Scientist: A glutamate on one of the target's loops sits among a lysine, an arginine and a tryptophan from the binder. The target is a pentapeptide repeat-containing protein from Lysinibacillus xylanilyticus: MFGFEDVFYDEEPYLSNQLITNTSRENDSIDGLIVSKILFQKVSLIHSNFNKIDMTDVIFENCDLSNSTFNEGIIHRVTFKNSKLVRC

The binder is a nanobody, numbered sequentially along its chain, and starts as: QVQLVESGGGLVQAGGSLRLSCAASGFTSSIRKMAWYRQAPGKEREWVAAITVRFDYPRYADSVKGRFTISRDNAKNTVYLQMNSLKPEDTAVYYCNVVTLTPDYDLESYWGQGTQVTVSA

Folding the sequences together gives this model.
């Protein structure tokens, strides 16, 4: 199973059944990612582009996704708790 | 039962072309992504190309952009890799990969047995 950083590079990973916590990234571009059953906790993903993302059963808790673009995504059962989505 | 059947590998001269196919059958879960990976002798397996099913959206590794094209036949659950302008560096076993989403929202990955591509100078 790939780590969280593999999601953002030339690898074609998918993420499932993971807790991703206490990490920060910015100015990333993510295309065609498939994720399911992920808890993002205390994660910052700002100034990033998410294109054609397929998300199912995902929770963002205490996260900051401000100034990020979500373009042509499929979203099913995604929850935001105490998270910033400014200028999304 | 789940099966991934790869075909189309072979020996070709540099500059030539091959078309790989991977027929997927027996899947009861929703197929979300179909992909090609390759592994050359003495190297780690590397991603080559993928296509997301719900968006019909292809992506390629930098080393093959402009030379390889991934496509699907929706009716047959078959993914293809058209490989043009082949180089000796493309010599590898090519593996089909399929990612599914189960009714319980688990992502599962399945692999074919591979097909050999050999590019001679």
């Amino acid at each position: 199973m790939f780590g969280f950083e593999d999601v953002f590079y030339d690898e074609e990973p998918y993420l499932s059944n993971q807790l991703i916590t206490n990490t920060s990234r910015e100015n990333d571009s993510i295309d065609g990612l498939i994720v399911s059953k992920i808890l993002f906790q205390k994660v910052s993903l700002i100034h990033s582009n998410f294109n054609k993302i397929d998300m199912t059963d995902v929770i963002f808790e205490n996260c900051d996704l401000s100034n990020s673009t979500f373009n042509e995504g499929i979203i099913h059962r995604v929850t935001f708790k105490n998270s910033k989505l400014v200028r999304c | 039962q789940v099966q991934l059947v790869e075909s189309g590998g072979g020996l070709v001269q540099a500059g030539g072309s091959l078309r790989l196919s991977c027929a997927a059958s027996g899947f009861t879960s929703s197929i979300r992504k179909m992909a090609w990976y390759r592994q050359a002798p003495g190297k780690e397996r590397e991603w080559v190309a993928a296509i997301t099913v719900r968006f019909d959206y292809p992506r390629y590794a930098d080393s093959v952009k402009g030379r390889f094209t991934i496509s699907r036949d929706n009716a047959k659950n078959t993914v293809y890799l058209q490989m043009n302008s082949l180089k000796p560096e493309d010599t590898a076993v090519y593996y089909c990969n399929v990612v599914t989403l189960t009714p319980d929202y688990d992502l599962e990955s399945y692999w074919g047995q591979g097909t050999q591509v050999t590019v001679s100078a």

How do they meet?

Colleague: All the structures and binding effects here are computed, and none is measured. That glutamate, target E12, forms salt bridges with binder K33 and R59. CDR2 also covers target D31, K52 and I74, while CDR3 lies along target Y14 and the strand from I34 to S36.

Scientist: The first candidate has Y to F at position 57 in CDR2 and Y to W at position 105 in CDR3. How does it fare?

Colleague: It is predicted to bind worse, with no reliable pose. Phenylalanine lacks the hydroxyl for binder Y57's hydrogen bond to target D31, and tryptophan may fit poorly beside target T56, H76 and R77. The starting design stays the parent, the best so far on which each candidate is built.

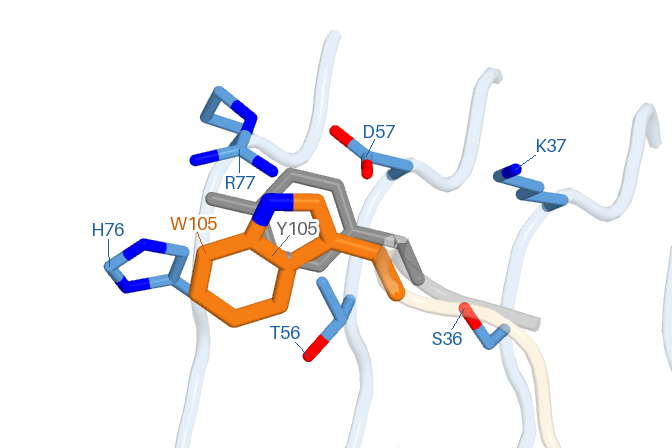
Y to W at position 105 near target T56, H76 and R77, with the old side chain gray, the new one orange and target residues blue. Dashes in these pictures mark polar contacts in a single prediction; only those that persist from model to model count as bonds in the text.

Scientist: What about A to N at position 50 in CDR2, with L to S at position 107 in CDR3?

Colleague: The modelled interaction gets weaker, and the binder's placement is uncertain. Binder L107 rests against target Y14, S16, I34, V35 and S36, a partly hydrophobic patch that serine is probably too small to cover. Asparagine might also crowd target E12.

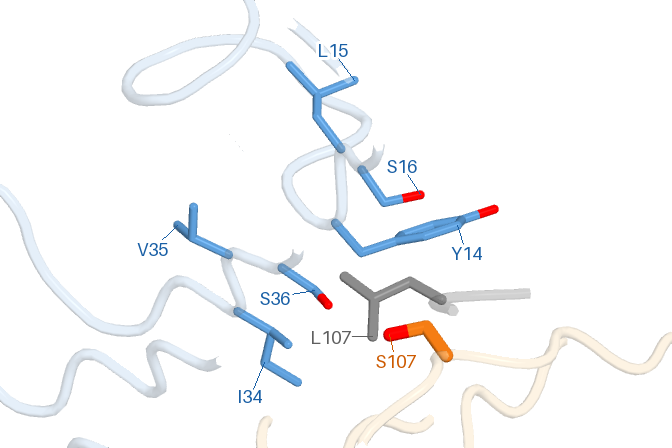
L to S at position 107, beside target Y14, I34 and V35.

Scientist: And L to S at position 107 with S to T at position 109, also in CDR3?

Colleague: This pair is predicted to be deleterious, again without a dependable pose. Threonine adds a methyl beside target Y14, but the shared loss of leucine is the likelier cause.

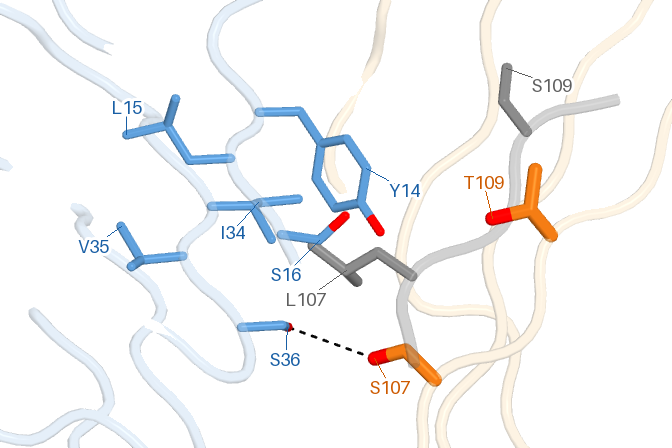
L to S at position 107 and S to T at position 109, near target Y14 and I34.

Scientist: Next, K to R at position 33 in CDR1 and F to L at position 55 in CDR2?

Colleague: That is predicted to bind far more tightly and becomes the parent. Binder R33 keeps the hydrogen bond to target E12's backbone and the packing on I34, though the salt bridge is absent in this model. Binder L55 still touches target K52, G73 and I74 but leaves E72. Binder R54 gains a hydrogen bond to target T56, while binder Y105 loses target H76. The smaller leucine may let CDR2 settle better, but neither substitution can take sole credit.

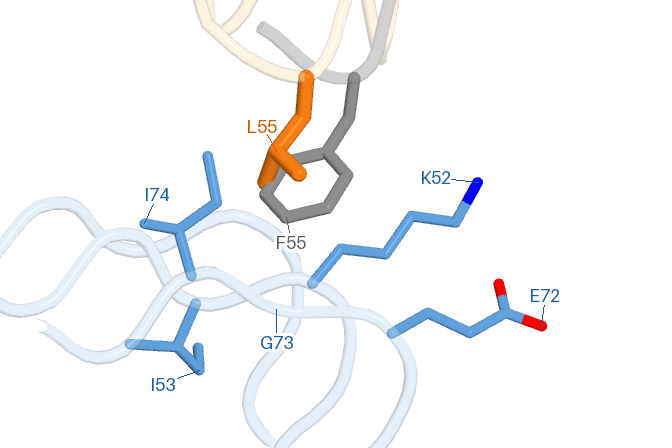
F to L at position 55, by target K52, G73 and I74.

Scientist: What does L to Y at position 55 do with Y to R at position 105?

Colleague: The modelled interaction gets much weaker, and no pose is trustworthy. Tyrosine puts a large ring where leucine fits, and arginine brings positive charge toward target K37, so crowding or repulsion could be responsible.

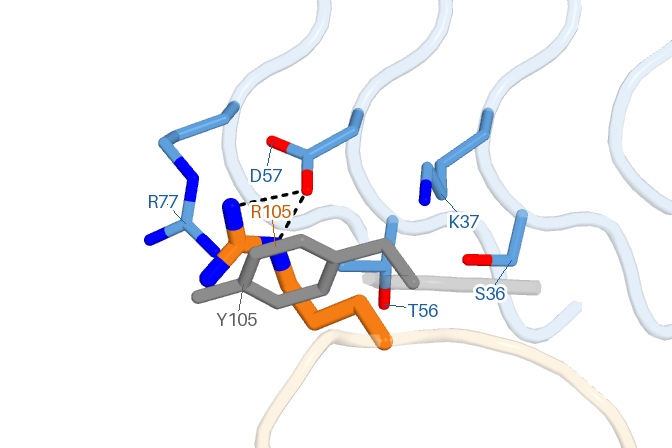
Y to R at position 105, near target K37, D57 and R77.

Scientist: How about T to V at position 100 and S to D at position 109, both in CDR3?

Colleague: Together they are predicted to be advantageous, and both carry forward into the new parent. Binder position 100 has no lasting target contact either way, and D109 packs on and hydrogen-bonds to target Y14 as serine did. A carboxylate may accept that bond more strongly, and binder Y57 gains a hydrogen bond to target N51, but the contacts leave the cause unclear.

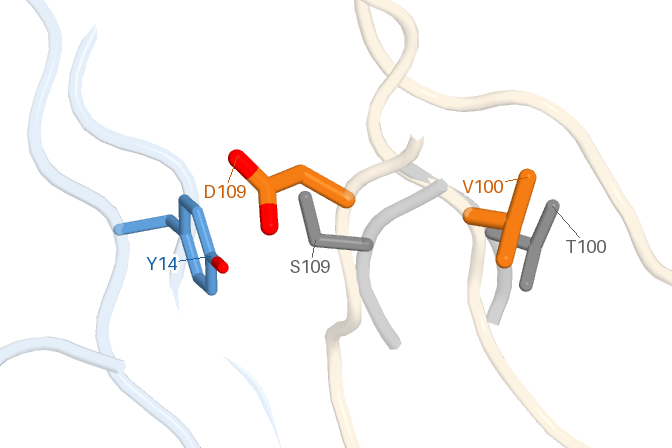
S to D at position 109 and T to V at position 100, with target Y14.

Scientist: Then L to F at position 55 with L to I at position 107?

Colleague: Binding is predicted to be much worse. Binder I107 covers the same patch plus target L15 but loses the backbone hydrogen bond to S16, perhaps because it branches closer to the main chain. Binder F55 adds target I53, while binder R54 loses its bond to target T56. Touching more residues need not mean fitting better.

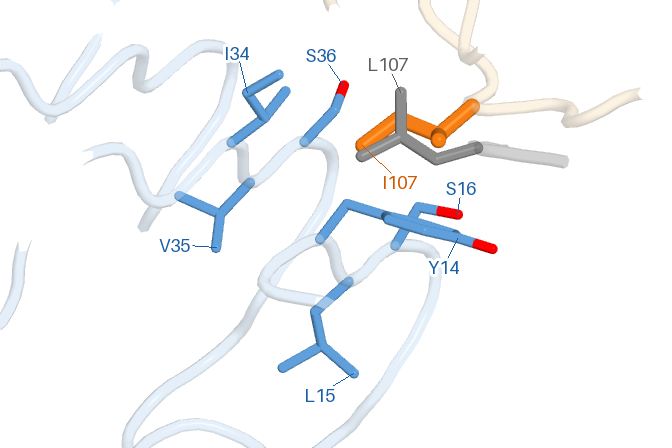
L to I at position 107, among target Y14, S16 and I34.

Scientist: And R to K at position 33, with Y to Q at position 57 in CDR2?

Colleague: The prediction is far weaker binding. Binder R33 in this parent forms a salt bridge with target E12 and hydrogen-bonds to the backbone of E12, P13 and G32. Lysine, lacking the broad guanidinium group, keeps the E12 contacts but misses P13 and G32. Glutamine only grazes target K52, giving up tyrosine's packing and its bonds to target D31 and N51. Both losses plausibly matter.

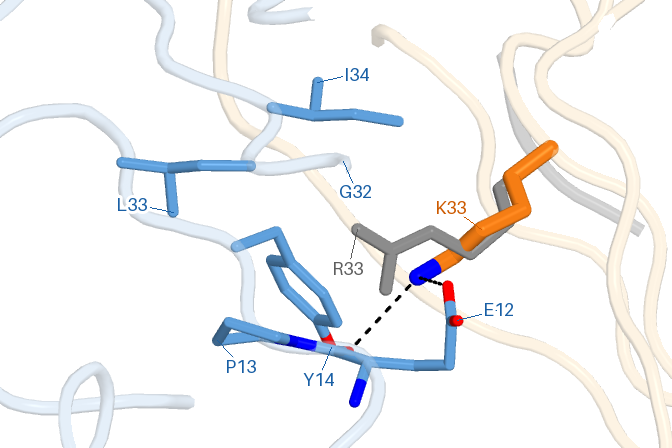
R to K at position 33, near target E12, P13 and G32.

Scientist: What of R to N at position 59 in CDR2 and E to L at position 108 in CDR3?

Colleague: They are predicted to be very damaging. Short, neutral asparagine loses the salt bridge to target E12 and hardly reaches D31, and binder R33 loses its E12 salt bridge too. Binder E108 only brushed target Y14 and leucine makes no stable contact, so position 59 is the stronger suspect.

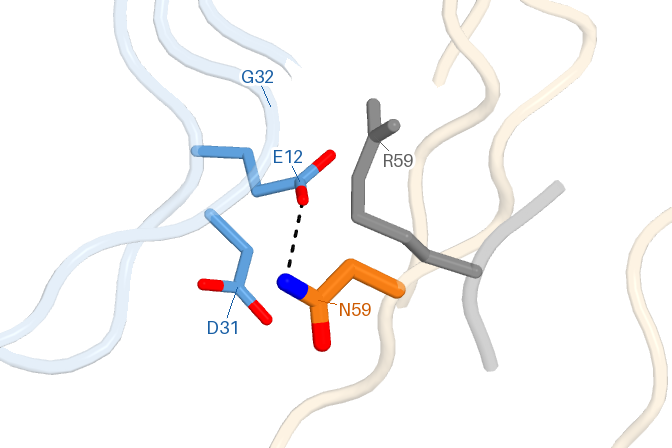
R to N at position 59, by target E12, D31 and G32.

Scientist: Suppose L to F at position 55 comes with Y to K at position 105?

Colleague: That candidate is predicted to bind much more weakly. Binder K105 keeps the backbone hydrogen bond to target S36 but sits against target K37 and near R77, both positive. Binder F55 spreads onto target I53, D54 and E72, and binder R54 again loses target T56, suggesting that the ring disturbs its neighbor.

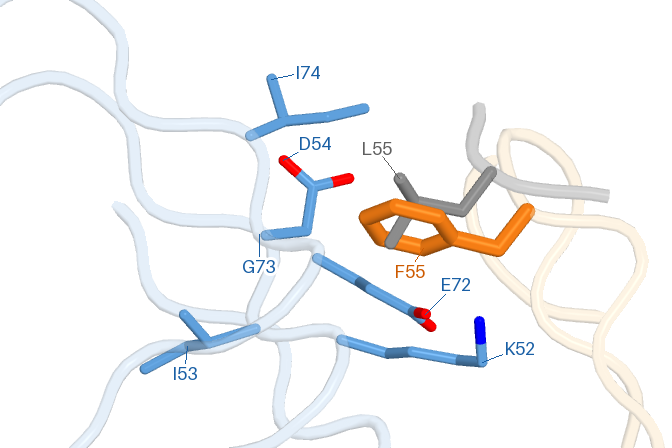
L to F at position 55, among target K52, D54, E72 and I74.

Scientist: What happens with R to I at position 33 and R to Y at position 59?

Colleague: The modelled interaction weakens sharply, leaving no credible pose. Neither replacement can form a salt bridge with target E12, which probably removes an anchor.

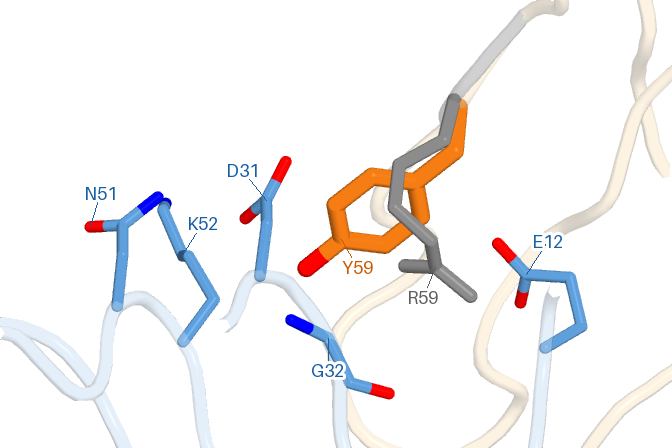
R to Y at position 59, laid onto the parent's pose near target E12, D31 and G32.

Scientist: And Y to N at position 105 with L to F at position 107?

Colleague: The pair is predicted to bind worse. Binder F107 retains leucine's contacts and adds target L15. Binder N105 touches target K37 but loses the backbone bond to S36, and binder D104 loses its backbone bond to target K37. That stretch of CDR3 may be slipping, through either substitution.

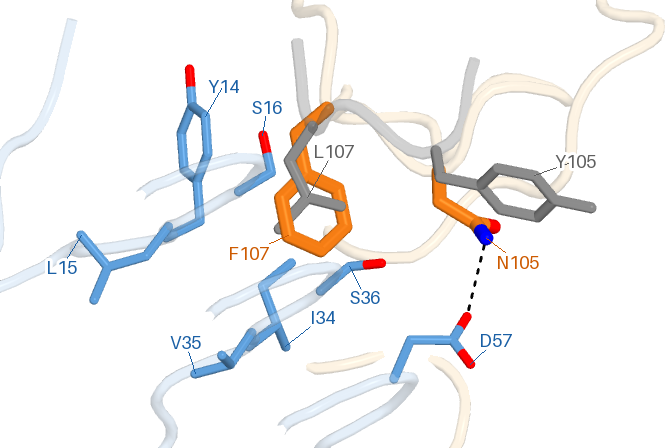
L to F at position 107 and Y to N at position 105, near target Y14, I34 and S36.

Scientist: How do L to R at position 55 and Y to R at position 105 compare?

Colleague: They are predicted to be strongly deleterious, and the pose is unresolved. Repulsion is plausible, since one arginine would lie by target K52 and the other near target K37 and R77.

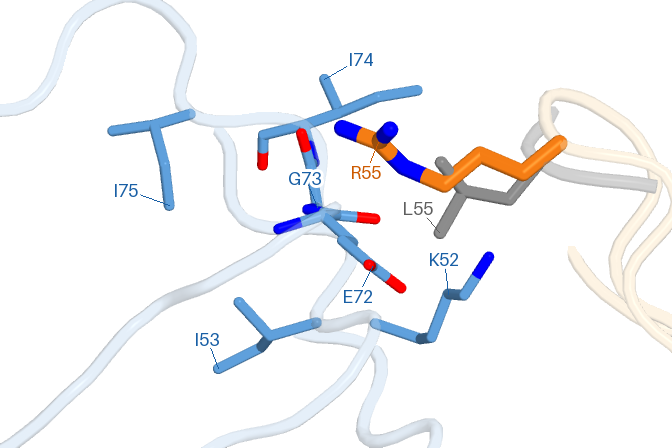
L to R at position 55, laid onto the parent's pose by target K52 and I74.

Scientist: Take R to Y at position 54 in CDR2, with D to N at position 109. What follows?

Colleague: Predicted binding is far worse. Binder Y54 still packs on target I74 but loses the salt bridge to target D54 and the hydrogen bond to T56. Binder N109 touches target P13 and Y14 without the hydrogen bond, and binder R33 loses its bonds to target E12. Binder R32 pairs with target D54 instead, apparently without compensating.

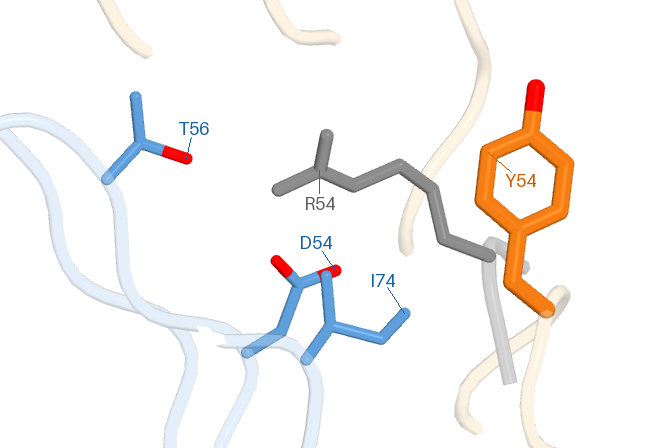
R to Y at position 54, beside target D54, T56 and I74.

Scientist: What about R to F at position 33 and R to Q at position 54?

Colleague: Much weaker binding is expected, with no convincing pose. The binder gives up positive charges facing target E12 and D54, and phenylalanine cannot hydrogen-bond to the target's loop backbone as arginine does.

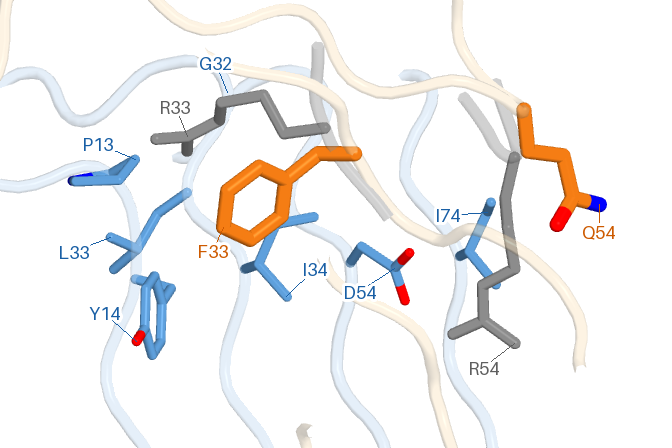
R to F at position 33 and R to Q at position 54, near target P13, G32 and D54.

Scientist: And L to T at position 55, with D to H at position 106 in CDR3?

Colleague: This is predicted to be highly damaging, and the binder cannot be placed reliably. Threonine offers less hydrophobic surface to target I74, and histidine may disrupt binder D106's hydrogen bond to target N17.

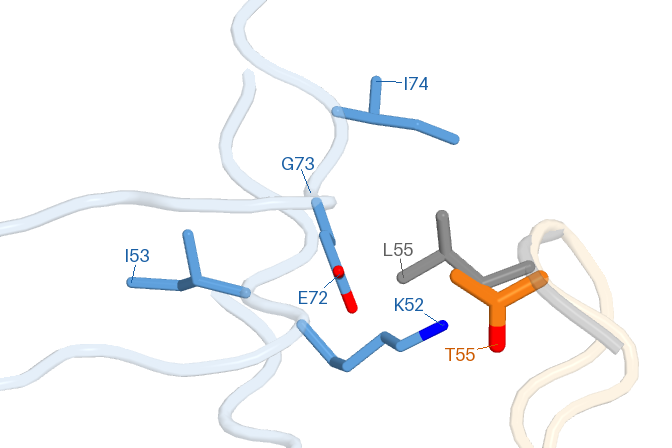
L to T at position 55, laid onto the parent's pose by target K52, G73 and I74.

Scientist: What comes of L to R at position 55 with Y to W at position 57?

Colleague: The modelled interaction is far weaker, with no settled pose. Arginine again would face target K52, while the bulkier tryptophan lacks the hydroxyl suited to target D31 and N51.

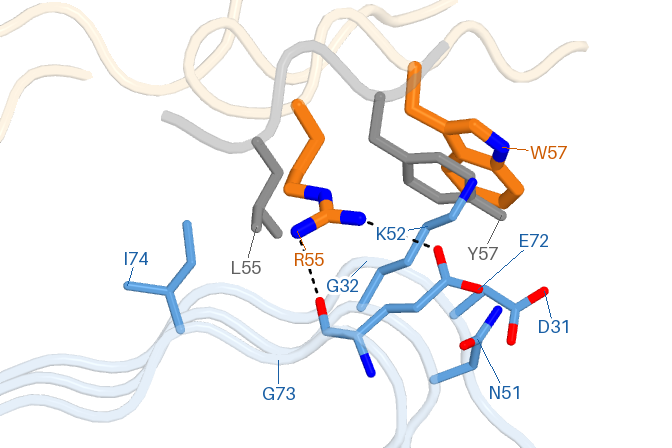
L to R at position 55 and Y to W at position 57, near target D31, N51 and K52.

Scientist: Which design is best overall?

Colleague: The parent carrying R33, L55, V100 and D109, which has a confident modelled interface and is predicted to bind far better than the start: QVQLVESGGGLVQAGGSLRLSCAASGFTSSIRRMAWYRQAPGKEREWVAAITVRLDYPRYADSVKGRFTISRDNAKNTVYLQMNSLKPEDTAVYYCNVVVLTPDYDLEDYWGQGTQVTVSA

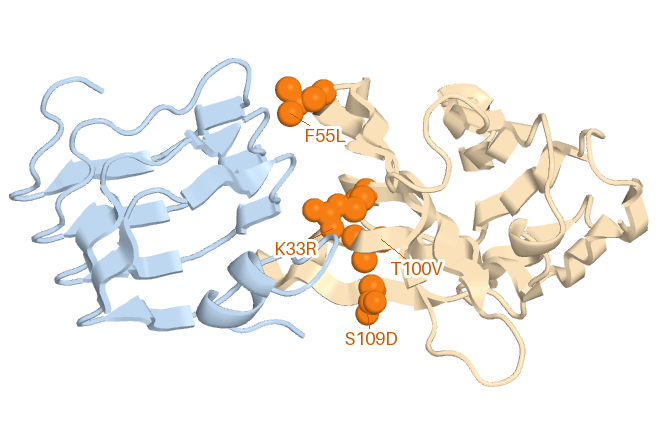
The whole final complex, with the target pale blue, the binder pale orange and side chains that differ from the start as orange spheres.

Scientist: So what does this target want from a binder?

Colleague: The predictions favor arginines at binder positions 33 and 59 around target E12, and at 54 against target D54 and T56. They favor leucine at 55 beside target I74 and tyrosine at 57 for target D31 and N51. In CDR3, they favor leucine at 107 on the target's Y14 and I34 patch, aspartates at 106 and 109 for target N17 and Y14, and tyrosine at 105 with its backbone bonded to target S36.

Substitutions come in pairs throughout, so each preference is an inference. The predictions argue against removing those arginines, putting rings at 55, shrinking 107, or adding positive charge at 55 or 105, beside the target's own basic residues.